A tryptophan near the end of the target's chain marked one side of our binding site, a mostly helical surface on a DUF7674 domain-containing protein from Neisseriaceae.

Here was the target: MNYDQFLNKIKGISLISLSIDKFISEWGDDLPVMLFGEIGKTIVNNLSNFSINECNDIFAYIEEGMLSGEELLKNCIATGLLESMYNSSQKENNWLNINNMLDPLSRQYVDEWINIGE

And here was the starting nanobody: QVQLQESGGGLVQPGGSLRLSCAASGFTSGRYQMYWVRQAPEKGLEWVSTISLNGYNSYYKDSVKGRFTVSRDNAKNTLYLQMNSLKPEDAAQYYCATEDYSGDLSFYRGQGTQVTVSS

Computed backbone of the complex, before any changes:
């Protein structure tokens, strides 16, 4: 799965598509890692507003990108999306819910990242 | 609240080297993502490099890969960009940026530092 394929899949979710469009209108379209940070923040801040099917799709796409994504996509998911999700979830106090939805590769990345700076 | 201060820019010849620094302060917690971006005259912002807090993941735009190295010193809250083999197309204002987890802004960035590449 490449960067554009992931974006096309996740843009099928309207709240995420709106957030992507807003980011690009403000910051441009040449900041891929930061765009994924915005996607991660959007997922956390709107977690209760997604349907069950949308949540399943979101977290399945994230895990598929971590498993079989090209290098750029893996970078954007790992350092952009997943790190942003953890940090935003501390403000929203919903990390337990998000951690329960993460699949093995995504969860392993975040667990390793959490143990830094302590 | 968050403050970012870039430094280390200047004038170099093609093939020269510079080391940029970004001092960060004002964080309410110890965890933050940091990015290098740049802007050439009359162009949009362009992502250059990212490093995760744990240092395990460092990534580069293809045009700088092998020439630039990102690093961070967590004890000093400082992000670095070592730029080697500089080319005229690398000339830009270089910024560091961090995500705003308060939800009011997408990102914060500093004032930038100018890199000029000319003979």
């Amino acid at each position: 799965m490449n960067y554009d394929q992931f974006l096309n899949k996740i843009k099928g979710i309207s709240l995420i598509s709106l957030s992507i469009d807003k980011f690009i209108s403000e910051w441009g379209d040449d900041l891929p890692v930061m765009l994924f940070g915005e996607i991660g923040k959007t997922i956390v801040n709107n977690l209760s507003n997604f349907s069950i099917n949308e949540c399943n799709d979101i977290f399945a796409y994230i895990e598929e990108g971590m498993l079989s994504g090209e290098e750029l996509l893996k970078n954007c998911i790992a350092t952009g999306l997943l790190e942003s999700m953890y940090n935003s979830s501390q403000k929203e106090n919903n990390w337990l819910n998000i951690n329960n939805m993460l699949d093995p590769l995504s969860r392993q990345y975040v667990d390793e990242w959490i143990n830094i700076g302590e | 609240q968050v403050q970012l201060q870039e430094s280390g820019g200047g004038l170099v010849q093609p093939g020269g080297s510079l080391r940029l620094s970004c001092a960060a302060s004002g964080f309410t917690s110890g965890r933050y993502q940091m990015y290098w971006v740049r802007q050439a005259p009359e162009k949009g912002l362009e992502w250059v490099s990212t490093i995760s807090l744990n240092g395990y993941n460092s990534y580069y735009k293809d045009s700088v890969k092998g020439r630039f190295t990102v690093s961070r010193d967590n004890a000093k809250n400082t992000l670095y960009l070592q730029m080697n083999s500089l080319k005229p197309e690398d000339a830009a204002q270089y910024y560091c940026a961090t995500e705003d987890y308060s939800g009011d802004l997408s990102f914060y960035r500093g004032q930038g530092t100018q890199v000029t590449v000319s003979s």

Numbering ran sequentially along each chain, without an antibody scheme. Every structure and binding change was predicted by computer, and none was measured in the lab.

We began with G55P, at a CDR2 glycine with no steady target contact. Its predicted effect was stronger binding, and it became the current lead. Proline made no steady contact either, but binder Ser52 gained a hydrogen bond to target Glu83. Proline's rigid ring may have steadied the loop.

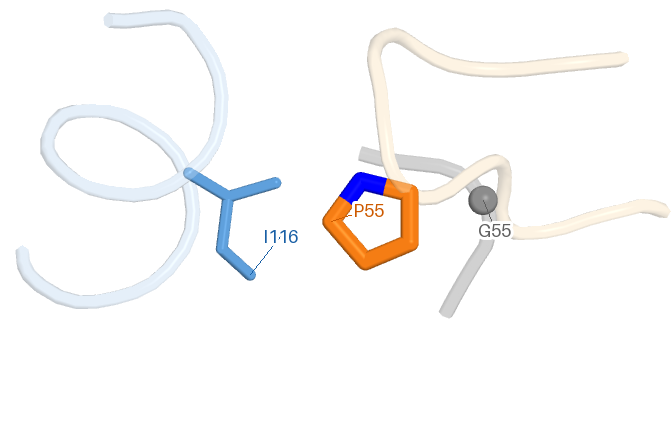
G55P is shown near target Ile116, with old side chains gray, new ones orange and target residues blue. The close-ups each come from a single predicted structure, whose polar contacts are dashed; the text counts only contacts that most of the models share.

Consider Y59E/Y101R/F107G. Binder Tyr59 in CDR2 lay against target Asn75 and Thr79. In CDR3, Tyr101 met target Ser84, Asn87 and Ser88, while Phe107 covered target Phe23, Trp27 and Met34. Predicted binding worsened greatly. No reliable pose emerged, so lost aromatic packing was only a plausible explanation.

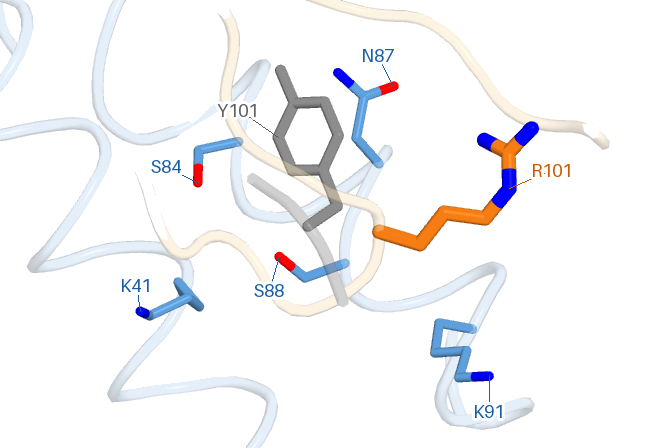
Y101R is shown with target Ser84, Asn87 and Ser88.

Y101M/S106G changed that CDR3 tyrosine, which also hydrogen-bonded to target Asn87, and a serine that only grazed the target. The variant behaved as a compromised binder in the prediction. Methionine reached only Asn87, without the hydrogen bond, suggesting that tyrosine's ring and hydroxyl suited this polar patch better.

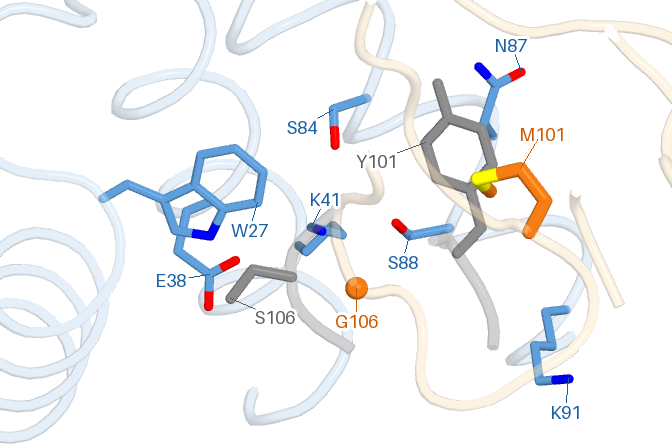
Y101M/S106G appears with target Lys41, Ser84 and Asn87.

R31K/Y101A/F107L altered binder Tyr101 and Phe107 along with CDR1's Arg31, which rested on target Tyr86, Trp113 and Ile114 and hydrogen-bonded to the backbone of the last two. Against the current lead, its modelled binding was judged far worse. Leucine kept phenylalanine's partners, but lysine and alanine had no steady contacts, making them the likelier causes.

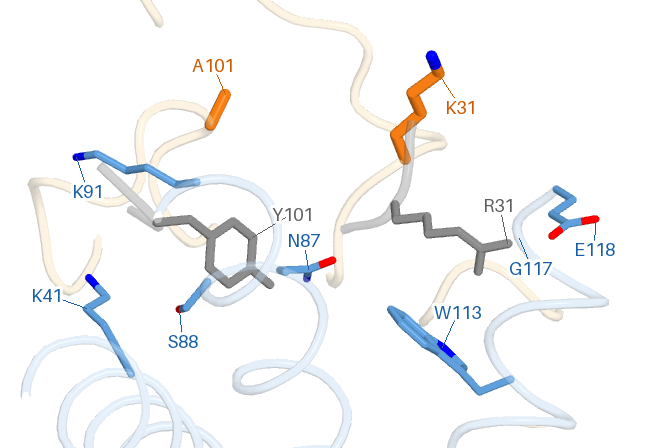
R31K/Y101A appears with target Asn87, Ser88 and Trp113.

E99H replaced a CDR3 glutamate that touched target Gly37, hydrogen-bonded to Ser84 and sat near the like-charged Glu38. The predicted effect was neither stronger nor weaker binding, so the lead stayed. Histidine lay against Gly37 and Glu38, and relief of repulsion perhaps offset the lost bond.

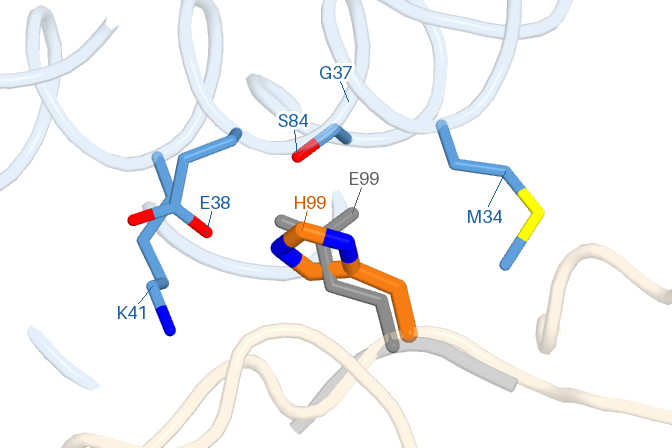
E99H is shown with target Gly37, Glu38 and Ser84.

Now take Q33H/T50F/P55F. In CDR1, Gln33 touched target Glu83 and bonded to the Thr79 backbone; in CDR2, Thr50 met target Val33 and Pro55 had no steady partner. Predicted binding worsened. Histidine bonded to Thr79 and Glu83, and Phe50 still met Val33, but binder Trp47 lost Val33 and binder Ser52 lost Glu83. Crowding or losing the proline could have contributed.

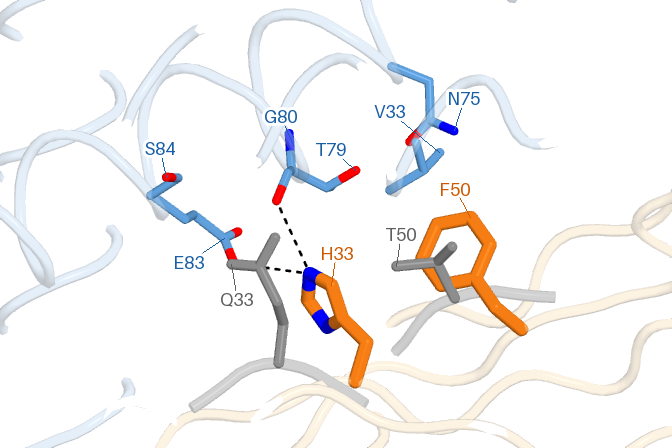
Q33H/T50F appears with target Val33, Thr79 and Glu83.

R31K/S52Y changed the arginine on target Trp113 and the CDR2 serine that hydrogen-bonded to target Glu83 and Trp113. This design was modelled as a severely compromised binder. Lysine kept some packing without hydrogen bonds, tyrosine met target Thr79, and the pose shifted, breaking the backbone bond between framework Trp47 and target Asp30. Tyrosine was perhaps too bulky here.

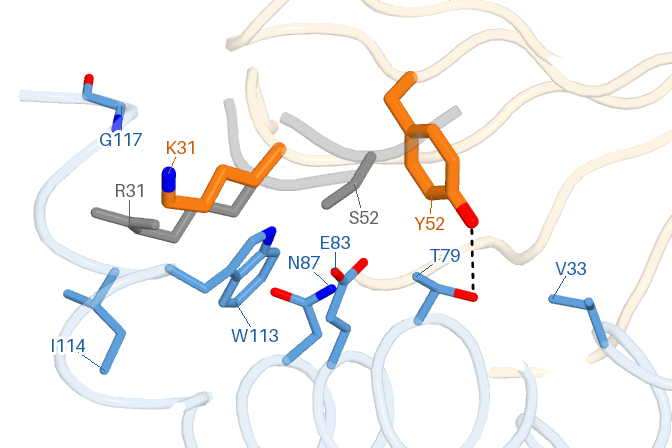
R31K/S52Y appears with target Thr79, Glu83 and Trp113.

R31K/Q33A/L105D replaced that arginine, the glutamine beside target Thr79, and a CDR3 leucine whose backbone bonded to target Lys41. Its computed binding was judged better, and it became the current lead. Binder Lys31 formed a salt bridge with target Glu118, while alanine barely reached the target. Aspartate kept the backbone bond and settled against Lys41, where its opposite charge plausibly helped.

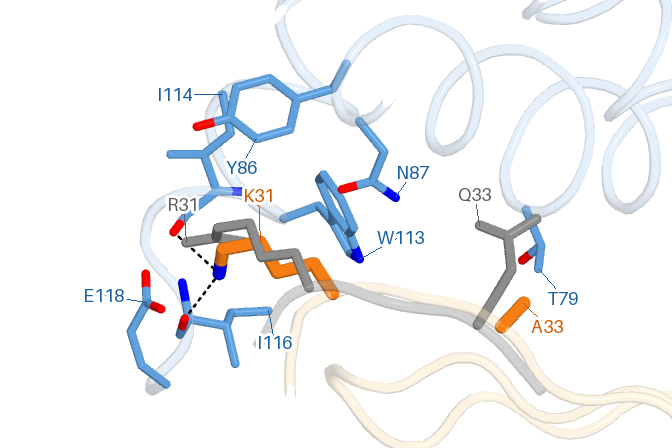
R31K/Q33A is shown with target Thr79, Trp113 and Glu118.

A33Q restored glutamine where alanine skimmed target Thr79 and Glu83. The expected effect on binding was negligible, so alanine stayed. Glutamine regained its bond to the Thr79 backbone, but binder Lys31 lost target Trp113 and Ile114, perhaps an even trade. Alanine therefore seemed an unlikely source of the preceding gain.

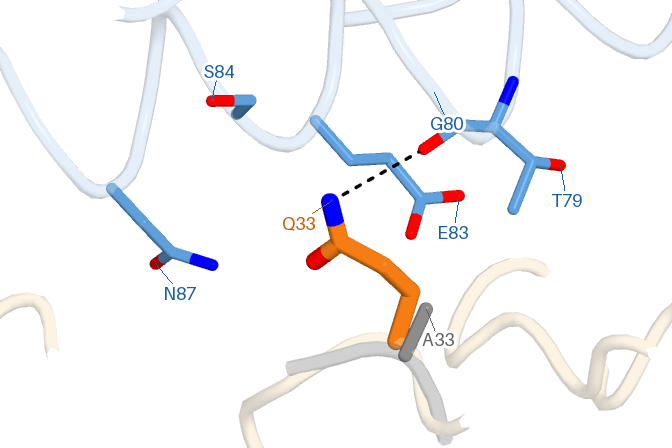
A33Q is shown with target Thr79 and Glu83.

Consider Y35R/G103S/Y108R. CDR1's Tyr35 covered target Val33 and Met34; in CDR3, the Gly103 backbone bonded to target Lys91 and Tyr108 brushed target Trp27. Predicted binding fell sharply. Binder Arg35 kept only Met34, and the other two made no steady contact. A charge beside that hydrophobic patch may have been costly.

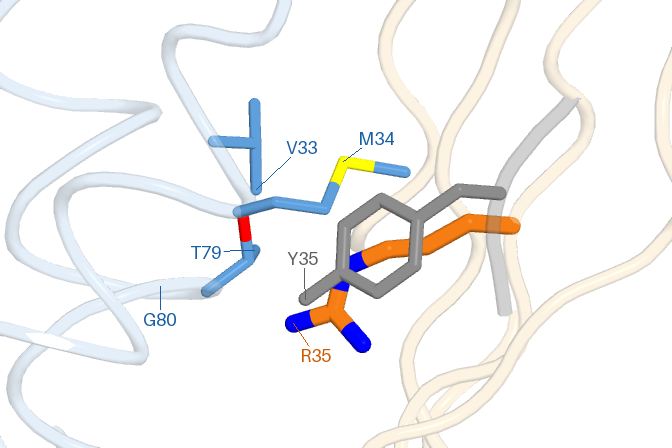
Y35R appears with target Val33 and Met34.

K31R/Y59S exchanged the lysine paired with target Glu118 and the tyrosine on target Asn75 and Thr79. The variant behaved as an improved binder in the prediction and became the current lead. Arginine gave up the salt bridge but bonded to the target backbone at Trp113 as well as Ile114 and Ile116. Serine kept Asn75, and binder Trp47 gained target Leu72. Either substitution could have helped.

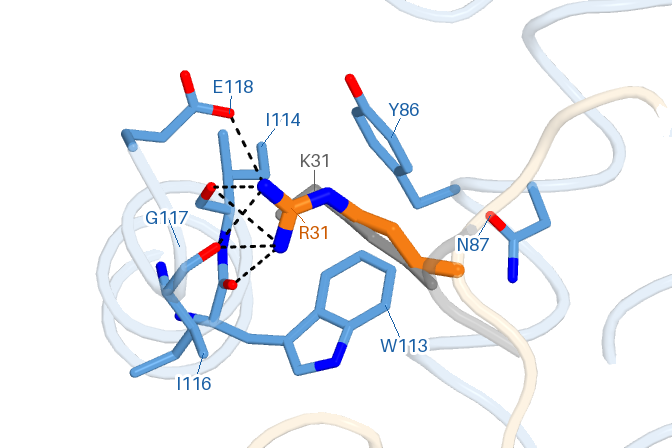
K31R appears with target Trp113, Ile114 and Ile116.

R31K/E99I replaced that arginine again, plus binder Glu99, now salt-bridged to target Lys41. Against the current lead, its computed binding was judged worse. Lysine lost arginine's bonds to the target backbone and isoleucine found no steady partner, so either loss might have been responsible.

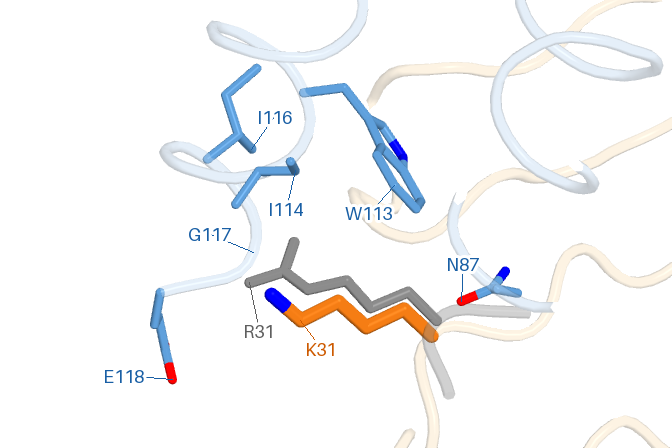
R31K is shown with target Asn87, Trp113 and Ile114.

G103E changed the CDR3 glycine whose backbone bonded to target Lys91. Binding was predicted to remain about the same, and the lead stayed. Glutamate kept that bond, presumably because it required no particular side chain.

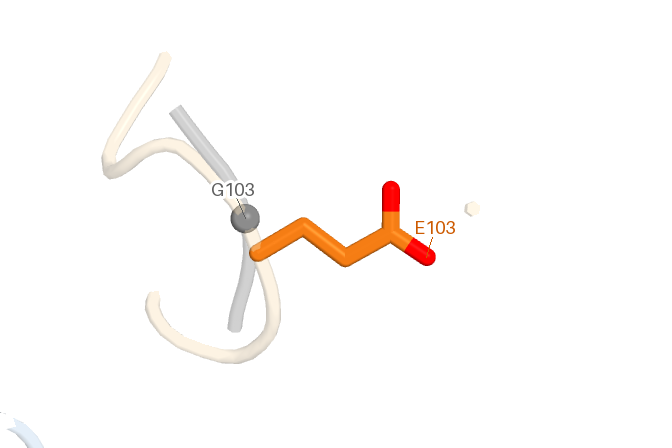
G103E is shown with no target residue close enough to draw.

Then came R31D, at the arginine holding the target backbone around Trp113. Predicted binding worsened. Aspartate merely brushed target Asn87. Its short, negative side chain could not donate arginine's hydrogen bonds, which probably explained the decline.

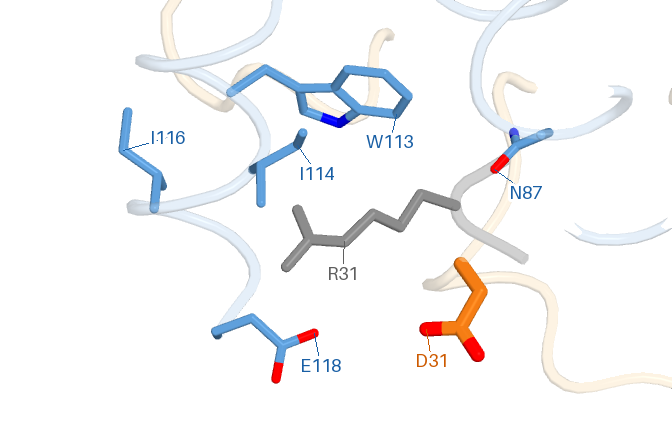
R31D appears with target Asn87, Trp113 and Glu118.

Y35N/S106G replaced the tyrosine over target Val33 and Met34 and a serine with no steady contact. The design was modelled as a binder equivalent to the current lead, which it did not replace. Asparagine kept Met34 and glycine grazed target Lys41, suggesting that the ring was dispensable.

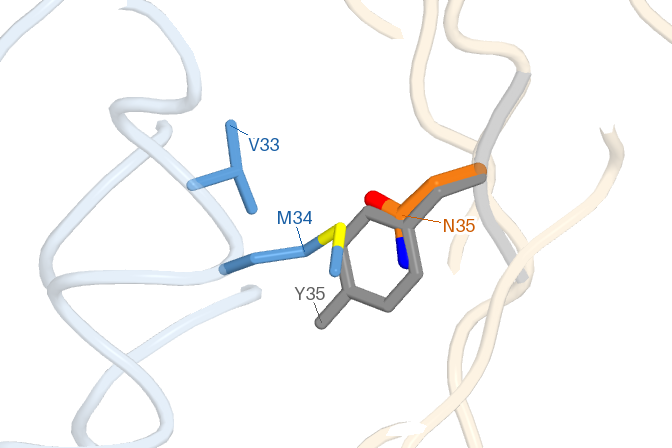
Y35N is shown with target Val33 and Met34.

Y35I/S52M changed the same tyrosine and the serine bonded to target Glu83 and Trp113. Its computed binding was judged far worse, with no dependable pose to inspect. Since binder position 35 had tolerated asparagine, and tyrosine at 52 had also accompanied a large loss, suspicion fell on methionine's bulk.

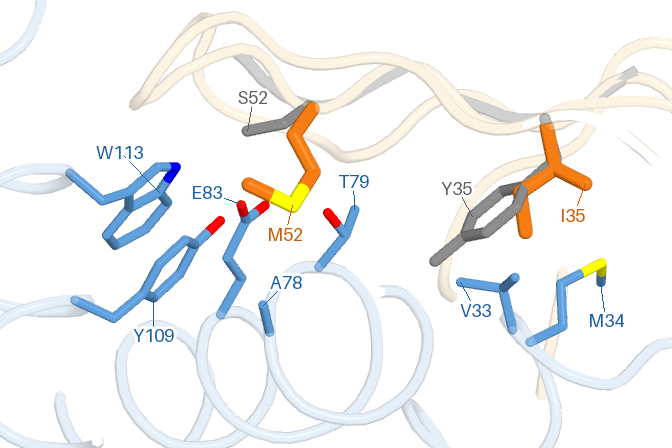
Y35I/S52M is laid onto the earlier design's pose, with target Met34, Glu83 and Trp113.

E99D/F107I shortened the glutamate paired with target Lys41 and replaced the phenylalanine spanning target Phe23, Trp27, Met34, Gly37 and Glu38. The predicted effect was neither stronger nor weaker binding, leaving the lead in place. Aspartate kept the salt bridge and isoleucine kept Trp27 and Met34, so preserving charge and hydrophobicity apparently sufficed.

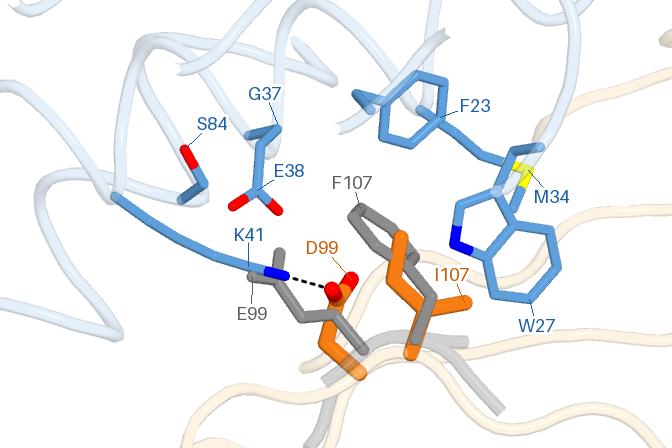
E99D/F107I appears with target Trp27, Met34 and Lys41.

The best design overall came from the K31R/Y59S step and differed from the start by Q33A/G55P/Y59S/L105D. It was predicted to bind far better than the start, through a confidently modelled interface.

Its sequence was: QVQLQESGGGLVQPGGSLRLSCAASGFTSGRYAMYWVRQAPEKGLEWVSTISLNPYNSSYKDSVKGRFTVSRDNAKNTLYLQMNSLKPEDAAQYYCATEDYSGDDSFYRGQGTQVTVSS

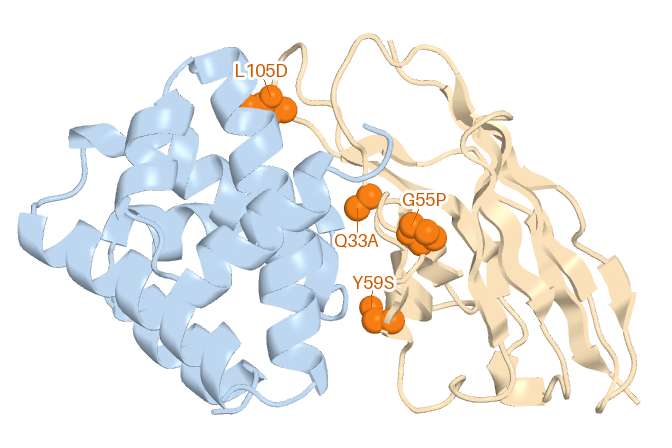
The final complex shows the target in pale blue, the binder in pale orange and side chains differing from the start as orange spheres.

So what did this target want from a binder? The predictions favored arginine at binder position 31, donating hydrogen bonds to the target backbone around Trp113. Lysine served inconsistently, and aspartate weakened predicted binding. They also favored a small, polar Ser52 by target Glu83 and Tyr101 by target Asn87, although neither was changed alone.

On the hydrophobic side, binder position 107 suited phenylalanine, or apparently isoleucine, against target Trp27 and Met34. The framework's Val37, Leu45 and Trp47, never varied, surrounded target Leu31. Binder Asp105 complemented target Lys41 and Lys91, though its benefit was not isolated, while Pro55 improved predicted binding on its own without steady contact. Binder positions 33, 59 and 99 allowed some latitude.

The choices to avoid were an acid at binder position 31 and, judging from combined substitutions, bulk at 52, arginine at 35, and stripping the side chains from 101 or 107.